Shaping an antibody against a putative pterin-4-alpha-carbinolamine dehydratase

The target is a putative pterin-4-alpha-carbinolamine dehydratase from Micrococcales, possibly one domain of it. The site is a largely helical surface with an adjoining histidine-bearing loop.

Target sequence: MTAFTGQELTDTLNDKGLTDWKPQGDAIGTRLLTGDFATGLDLVNKIGAAAEEAGHHPDITLTFPHVDIQLTSHDTGAVTERDLDLAGTISKLAASAGVKADPNAD

Starting antibody Fv: VH: EVQLVESGGGLVQPGGSLRLSCAASGFTISSKKMHWVRQAPGKGLEWVASIIPILDMDSYADSVKGRFTISADTSKNTAYLQMNSLRAEDTAVYYCARLPPPIKDSGYRREPEHYWGQGTLVTVSS VL: DIQMTQSPSSLSASVGDRVTITCRASQSIDDDLAWYQQKPGKAPKLLIYSASNLFSGVPSRFSGSRSGTDFTLTISSLQPEDFATYYCQQYYSLRTFGQGTKVEIK

The predicted pose of the binder on its target:
């Protein structure tokens, strides 16, 4: 399992078109601008179903204006291909719900 | 108490159609992967199709692609298998099932939900 | 198109015997393999998931193991209720069953 860190992680995110995700230490993260709690809860349920199918699970924070997602592989302590794959799935689910990512969120 | 109850099997001519139902009770199917598995008489098990209803995400075995459609009605807590262009080799008992998912996260401990219905017989014969 | 080659197709054994059944995957499938037991006229029952995890309620005489793409189901001391057909199933990509192993009393 390849671990991605530092500039390699940034380059890989760009190469895979995962521009709504940013490095966050040993993880990647995104802020999904859901706008209200009901939209966020619906999206979280879909993300949860996708995570269970993949057998890999993000950290999720649901608030009424946004949903924050963080992914890392705990067995390596770094971002791996399974994190990048699930990030792509989450981005597609957000897009299908009409939810945009915050490009400047930390 | 979880139950899966299949229905809709029967005798049908080659080229015909049939719709199978899988009524679930004791859990809500909307976020759960539901499977159809079949077994021809005296033969082994063959996975046919699966769906995650809330994602409208479905997949099929090559042997049925283009002929079978899996779907779900979450308001009735029921999954369906629409079988078109039936062939003699589709003759089988069809089971609705919950099957183990992959586990990739270190330390994640969740016992799979494992349930099968009783099966419904589909016979495709002239 | 992951194929599962299960062997033997049938075997005869006595109560108390150690029985082994093998499945070989046509490619790497991680630990995404389950073992099922099926008796005539009944739906299959899960024995082992994730290659080696014993499902609850299954007797401890059943165990599963992996070596590369080779997977083994072992019954350490065969009991009268263990006469059945056994199937492996991979779930790394779609789902594929092995062809089954019929275990008969000698």
């Amino acid at each position: 399992m390849t671990a991605f860190t530092g500039q390699e992680l940034t380059d890989t995110l760009n190469d895979k078109g995962l521009t709504d995700w940013k490095p966050q230490g040993d993880a990647i993260g995104t802020r999904l601008l859901t706008g209200d709690f009901a939209t966020g809860l619906d999206l979280v349920n879909k993300i949860g179903a996708a995570a269970e199918e993949a057998g890999h699970h993000p950290d999720i924070t649901l608030t009424f204006p946004h949903v924050d997602i963080q992914l890392t592989s705990h067995d390596t302590g770094a971002v791996t291909e399974r994190d990048l794959d699930l990030a792509g799935t989450i981005s597609k689910l957000a897009a299908s719900a009409g939810v945009k990512a915050d490009p400047n969120a930390d | 108490e979880v139950q899966l109850v299949e229905s809709g099997g029967g005798l049908v001519q080659p080229g015909g159609s049939l719709r199978l139902s899988c009524a679930a009770s004791g859990f809500t199917i909307s976020s759960k992967k539901m499977h159809w598995v079949r077994q021809a008489p005296g033969k082994g098990l063959e996975w046919v199709a699966s769906i995650i209803p809330i994602l409208d995400m479905d997949s099929y075995a090559d042997s049925v692609k283009g002929r079978f459609t899996i779907s779900a009605d979450t308001s009735k807590n029921t999954a369906y298998l629409q079988m078109n262009s039936l062939r003699a080799e589709d003759t089988a008992v069809y089971y609705c099932a919950r099957l183990p998912p992959p586990i990739k996260d270190s330390g994640y401990r969740r016992e799979p939900e494992h349930y099968w219905g009783q099966g419904t017989l589909v016979t495709v014969s002239s | 198109d992951i194929q599962m080659t299960q062997s033997p197709s049938s075997l005869s054994a006595s109560v108390g015997d150690r029985v082994t059944i093998t499945c070989r995957a046509s490619q790497s499938i991680d630990d995404d393999l389950a073992w099922y037991q099926q008796k005539p006229g009944k739906a299959p029952k899960l024995l082992i998931y994730s290659a080696s995890n014993l499902f609850s309620g299954v007797p401890s005489r059943f165990s599963g193991s992996r070596s590369g793409t080779d997977f083994t189901l072992t019954i350490s001391s065969l009991q009268p209720e263990d006469f059945a057909t056994y199937y492996c199933q991979q779930y790394y990509s779609l789902r594929t069953f092995g062809q089954g192993t019929k275990v008969e009393i000698k």

The prefixes H: and L: mark the antibody's heavy and light chains, each numbered sequentially; target residues have no prefix. At the start, CDR-H2 lies against the helix carrying K46, A49, A50 and E53, while CDR-H3 reaches E52 and the loop of G55, H56 and H57.

All structures and binding outcomes here come from computation, with nothing measured. Each variant is compared with the baseline, the best design so far, which carries on unless a variant displaces it.

1. What do L to G at position H:55 and Y to F at H:108 do? Predicted binding is much weaker. H:L55 in CDR-H2 covers K46, A49, A50 and L93, while H:Y108 in CDR-H3 hydrogen-bonds to E52 and rests on H57. The variant has no reliable pose, but losing a hydrophobic side chain and a hydroxyl plausibly removes two anchors.

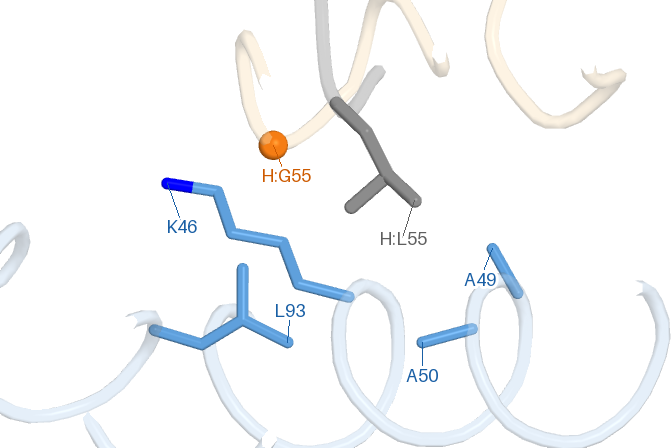
L to G at H:55 near K46, A49, A50 and L93, with the old side chain gray, the new orange and target residues blue. Here and below, any dashes link polar atoms that lie close in one sampled model; the text counts only contacts that most of the models share.

2. How about S to Y at position H:31, I to F at H:52 and I to L at H:54? The combination is predicted to boost binding and becomes the baseline. In CDR-H1, tyrosine lies against K46 and A49, where serine only grazed A49. In CDR-H2, H:F52 adds A50 to its E53 contact, H:L54 adds L93 to K46, and H:L55 shifts toward T89. Rings probably suit the flat surface around these small alanines, though the three replacements share the credit.

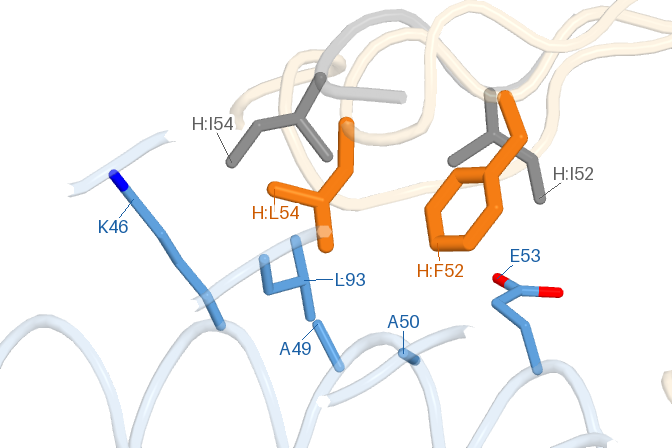
The H:52 and H:54 replacements near K46, A49, A50, E53 and L93, with the old binder laid onto the new pose.

3. What if CDR-H3 takes K to R at position H:104 and R to K at H:110? The pair is predicted to be neutral, so the baseline stays. H:R104 keeps lysine's contacts with G55 and R82, including a backbone-to-backbone hydrogen bond to G55. H:K110 packs less against E52 but retains the salt bridge, suggesting that either positive side chain serves.

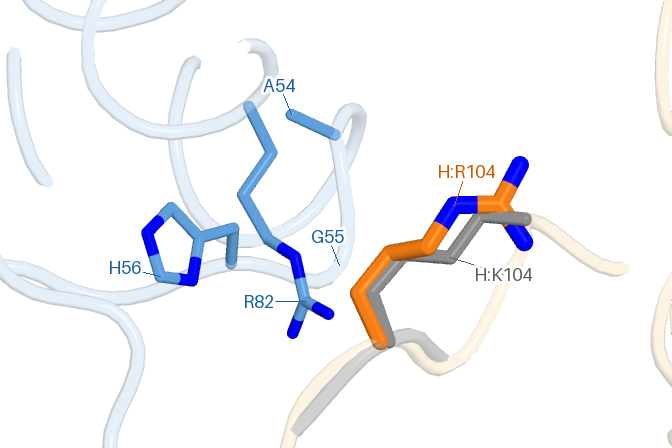
K to R at H:104 beside G55, H56 and R82.

4. What follows from F to A at position H:52 and D to K at H:105? The result is a large predicted loss. Alanine cannot span A50 and E53 as the ring does, and lysine cannot accept hydrogen bonds as H:D105 in CDR-H3 likely does from H56 and H57. No trustworthy pose emerges, so both explanations are inferences.

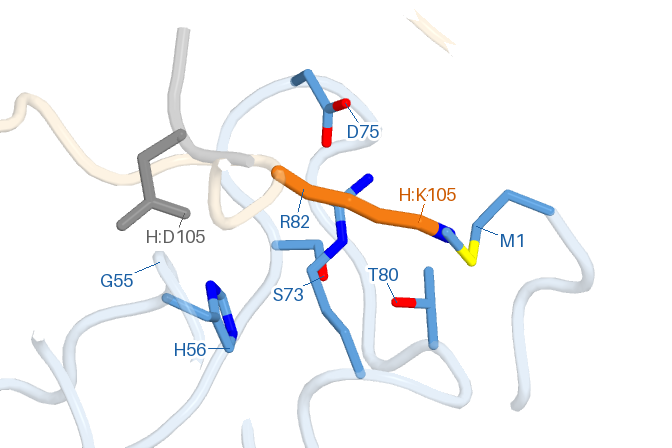
D to K at H:105 near G55, H56, D75 and R82, with the variant laid onto the earlier pose.

5. How do Y to W at position H:31, P to Y at H:101 and K to D at H:104 fare? They are predicted to be highly damaging. The original residues touch K46 and A49, E53, and G55 and R82, respectively. Added bulk, a lost CDR-H3 proline or the reversed charge could be responsible; the modelled pose is too uncertain to tell.

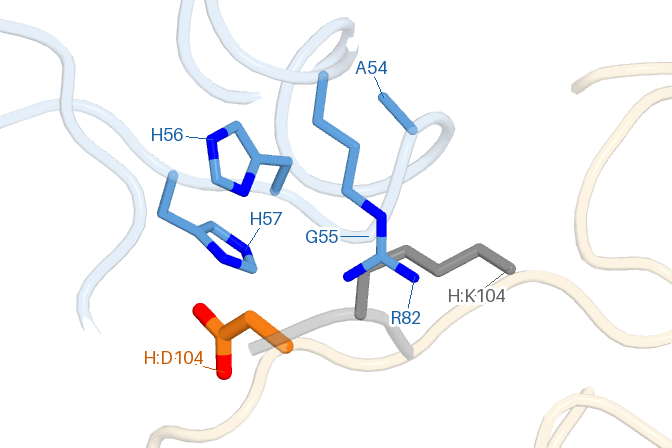
K to D at H:104 near G55, H56, H57 and R82.

6. What comes of P to A at position H:53 with K to R at H:104? Predicted binding is stronger, and both are carried forward. Neither residue at H:53 touches the target steadily, H:104 keeps its contacts, and a salt bridge from H:R98 to E53 disappears. The contacts do not explain the gain, though alanine might let CDR-H2 settle differently.

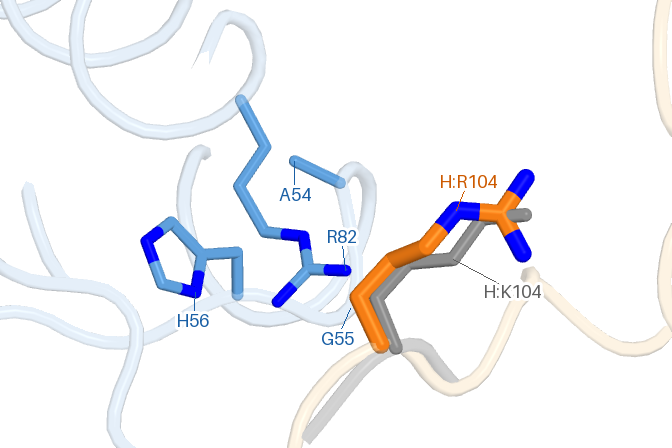
K to R at H:104 alongside A54, G55, H56 and R82.

7. What about Y to W at position H:31 with P to A at H:102? This variant is predicted to diminish binding. Tryptophan keeps K46 and A49 and adds N45, while alanine in CDR-H3 loses proline's faint touch on E53. Wider contact is not enough here, perhaps because the loop loses proline's stiffness.

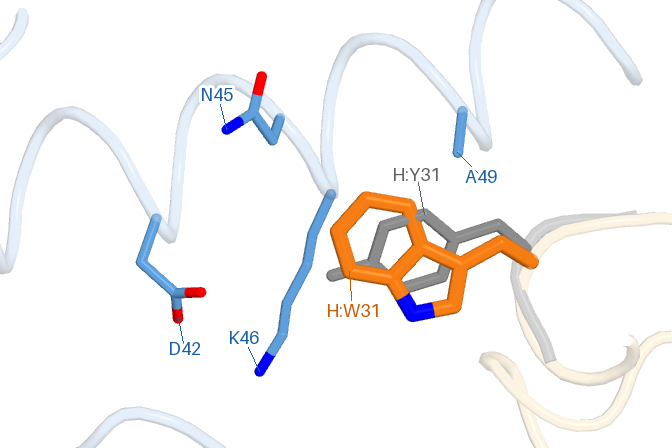
Y to W at H:31 near D42, N45, K46 and A49.

8. What happens with T to D at position H:28 and S to Y at H:30? These CDR-H1 replacements are predicted to be beneficial and enter the baseline. H:28 still has no steady contact, H:Y30 brushes K46 where serine made no lasting contact, and H:L55 regains A50. Aspartate might favor the positive K46 from a distance, but the contacts explain little.

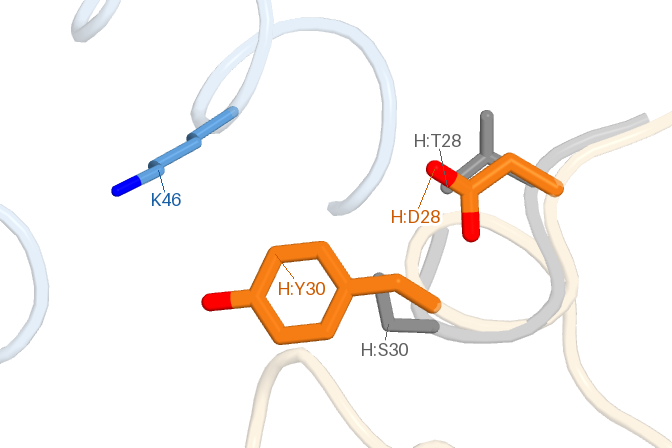
T to D at H:28 and S to Y at H:30, shown with K46.

9. And P to H at position H:101 with R to S at H:104? Predicted binding is weaker. Histidine keeps proline's E53 contact and adds hydrogen bonds to E52. Serine still bonds to G55 but loses the packing there and the backbone bond to R82. The new polar contacts may not repay the loss of a rigid proline and a long side chain.

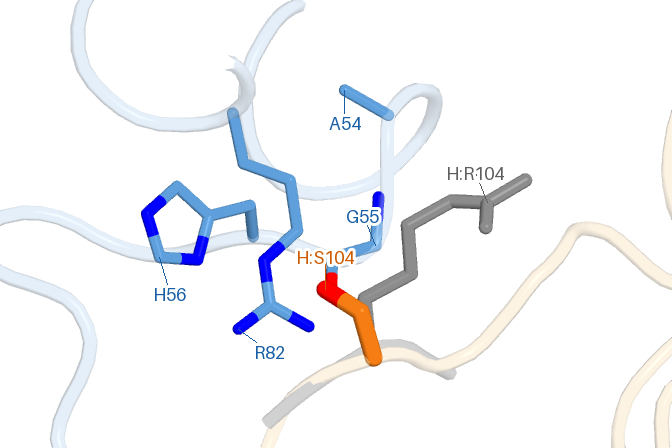
R to S at H:104 beside G55, H56 and R82.

10. Where do F to Y at position H:52, L to I at H:54 and R to D at H:110 lead? They bring a large predicted loss. H:Y52 leaves A50 and bonds to the A49 backbone, while H:I54 trades L93 for N45 and A49. H:D110 loses the salt bridge to E52, which probably repels it.

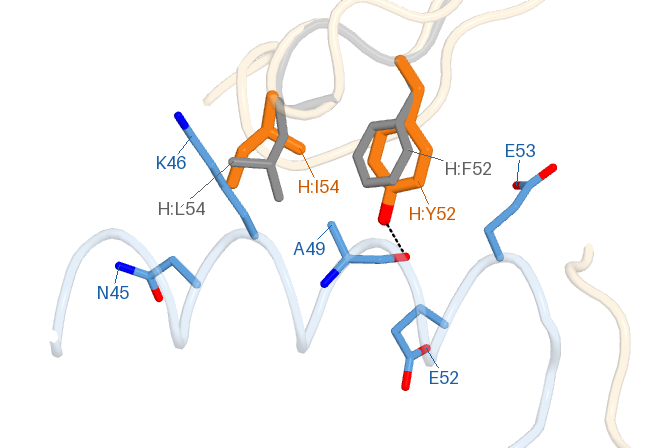
The H:52 and H:54 replacements near N45, K46, A49, E52 and E53, with the old binder laid onto the new pose.

11. What is the effect of L to Y at position H:54 and L to I at H:55? It is predicted to be strongly deleterious. Tyrosine gives up L93 for N45 and A49, isoleucine gives up T89 for K46, and H:F52 slides from A50 to A49. Leucine's shape seems to matter, beyond its hydrophobicity, in seating CDR-H2.

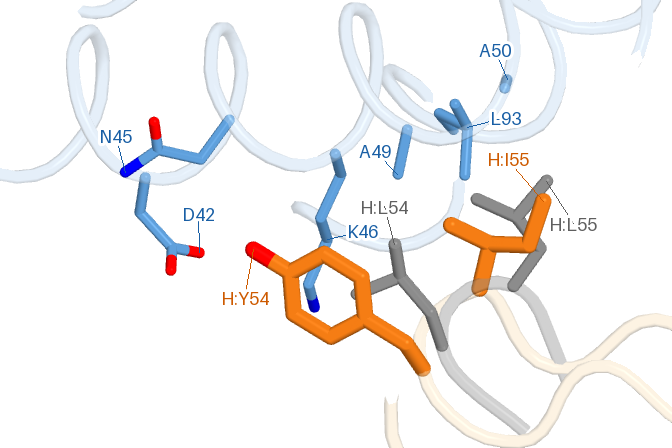
The H:54 and H:55 replacements near K46, A49, A50 and L93, with the old binder laid onto the new pose.

12. How does the design respond to Y to S at position H:30, F to I at H:52 and P to V at H:101? Predicted binding is far weaker. Serine loses the light K46 contact, isoleucine misses A50, and valine only grazes E52 and E53. H:L54 also leaves L93 and H:L55 leaves T89, suggesting that the hydrophobic residues depend on one another.

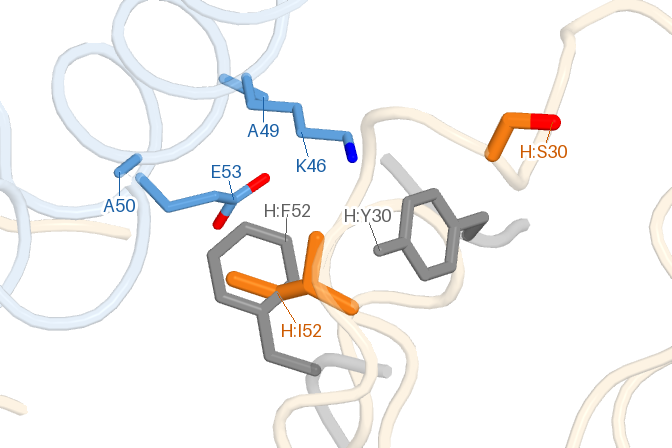
Y to S at H:30 and F to I at H:52 near K46, A49, A50 and E53.

13. What of P to L at position H:101 and D to N at H:105? They are predicted to diminish binding sharply. Leucine still touches E53. Asparagine bonds to both histidines but loses the packing on H56 and the bond to the H57 backbone. A neutral amide may suit this loop less well than a carboxylate.

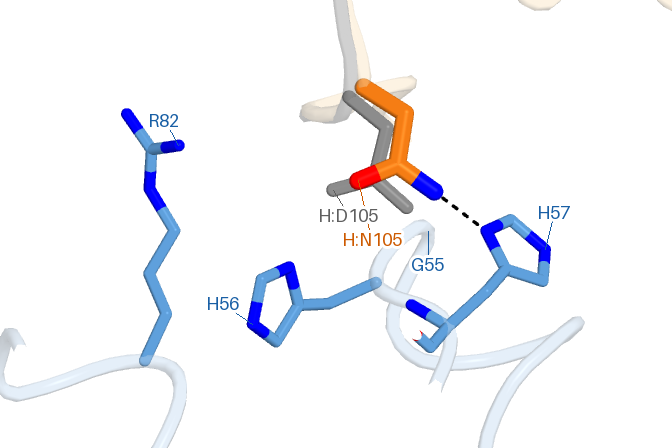
D to N at H:105 beside G55, H56, H57 and R82.

14. What if P to L at position H:102 accompanies D to N at H:105? Predicted binding is much weaker. Leucine packs against A54, which proline only skims, but asparagine keeps just one partner, H57. H:R104 also sits close to the like-charged R82, a pairing that aspartate may help offset.

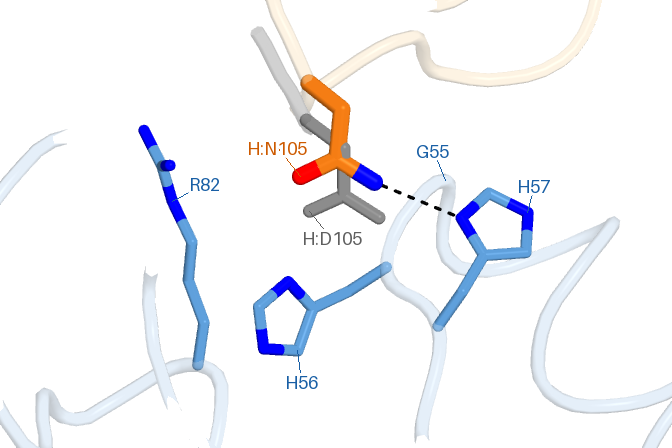
D to N at H:105 with G55, H56, H57 and R82.

15. How do P to D at position H:102 and R to Y at H:110 compare? The predicted loss is large. Aspartate gains a backbone bond to G55, but tyrosine offers E52 only a hydrogen bond in place of a salt bridge. Both changes make CDR-H3 more negative, probably a poor match for E52 and E53.

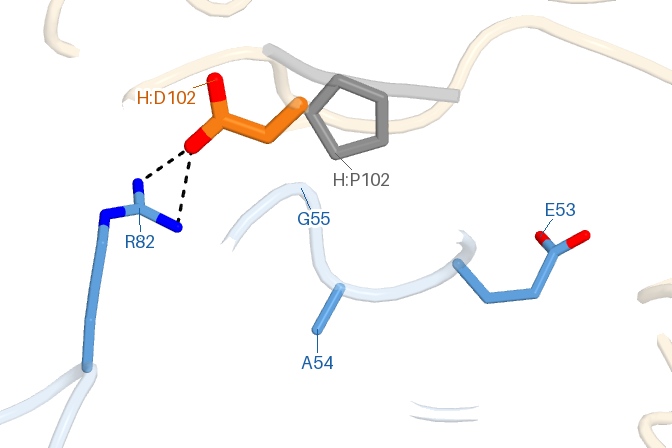
P to D at H:102 near E53, A54, G55 and R82.

16. What results from Y to F at position H:31, L to T at H:55 and Y to F at H:108? The trio is predicted to be very damaging. H:F31 keeps A49 and adds K46, but the small, polar H:T55 loses A50 and L93 and scarcely reaches T89. H:F108 holds neither E52 nor H57, suggesting that the hydroxyl positions the ring.

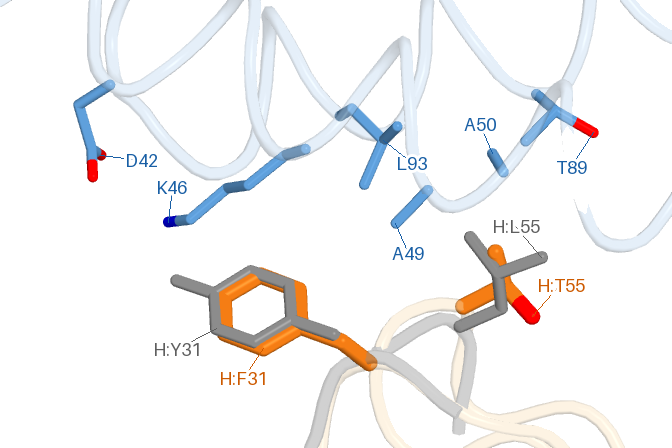
Y to F at H:31 and L to T at H:55 near K46, A49, A50, T89 and L93.

The best design is variant 8, which includes the replacements of variants 2 and 6. Its modelled interface is confident, and its predicted binding is much stronger than the starting antibody's.

Final sequence: VH: EVQLVESGGGLVQPGGSLRLSCAASGFDIYYKKMHWVRQAPGKGLEWVASIFALLDMDSYADSVKGRFTISADTSKNTAYLQMNSLRAEDTAVYYCARLPPPIRDSGYRREPEHYWGQGTLVTVSS VL: DIQMTQSPSSLSASVGDRVTITCRASQSIDDDLAWYQQKPGKAPKLLIYSASNLFSGVPSRFSGSRSGTDFTLTISSLQPEDFATYYCQQYYSLRTFGQGTKVEIK

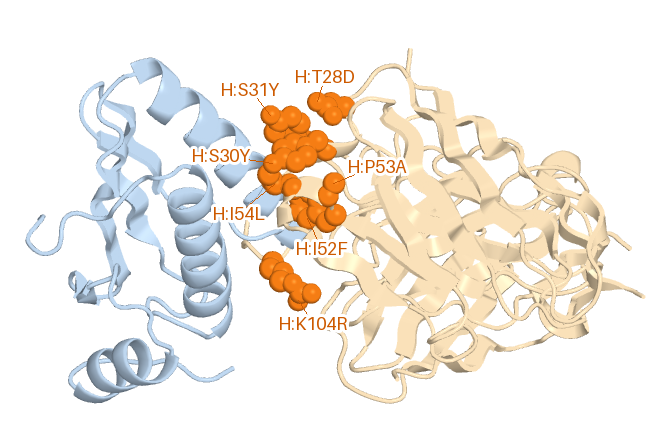
The final complex, with the target pale blue, the binder pale orange and side chains that differ from the start as orange spheres.

So what does this target want? On the helical surface, the predictions favor aromatic rings at H:31 and H:52 over A49, A50 and E53, with leucines at H:54 and H:55 covering K46, A50, T89 and L93. H:K33 also holds E53. In CDR-H3, they favor a long basic residue at H:104 against G55, aspartate at H:105 for H56 and H57, and tyrosine at H:108 plus a positive charge at H:110 for E52.

They disfavor smaller or beta-branched side chains at H:52, H:54 and H:55, replacing the prolines at H:101 and H:102, removing the H:108 hydroxyl, and losing the charge at H:105 or H:110. Every variant changes several residues, so these preferences are inferred from combinations.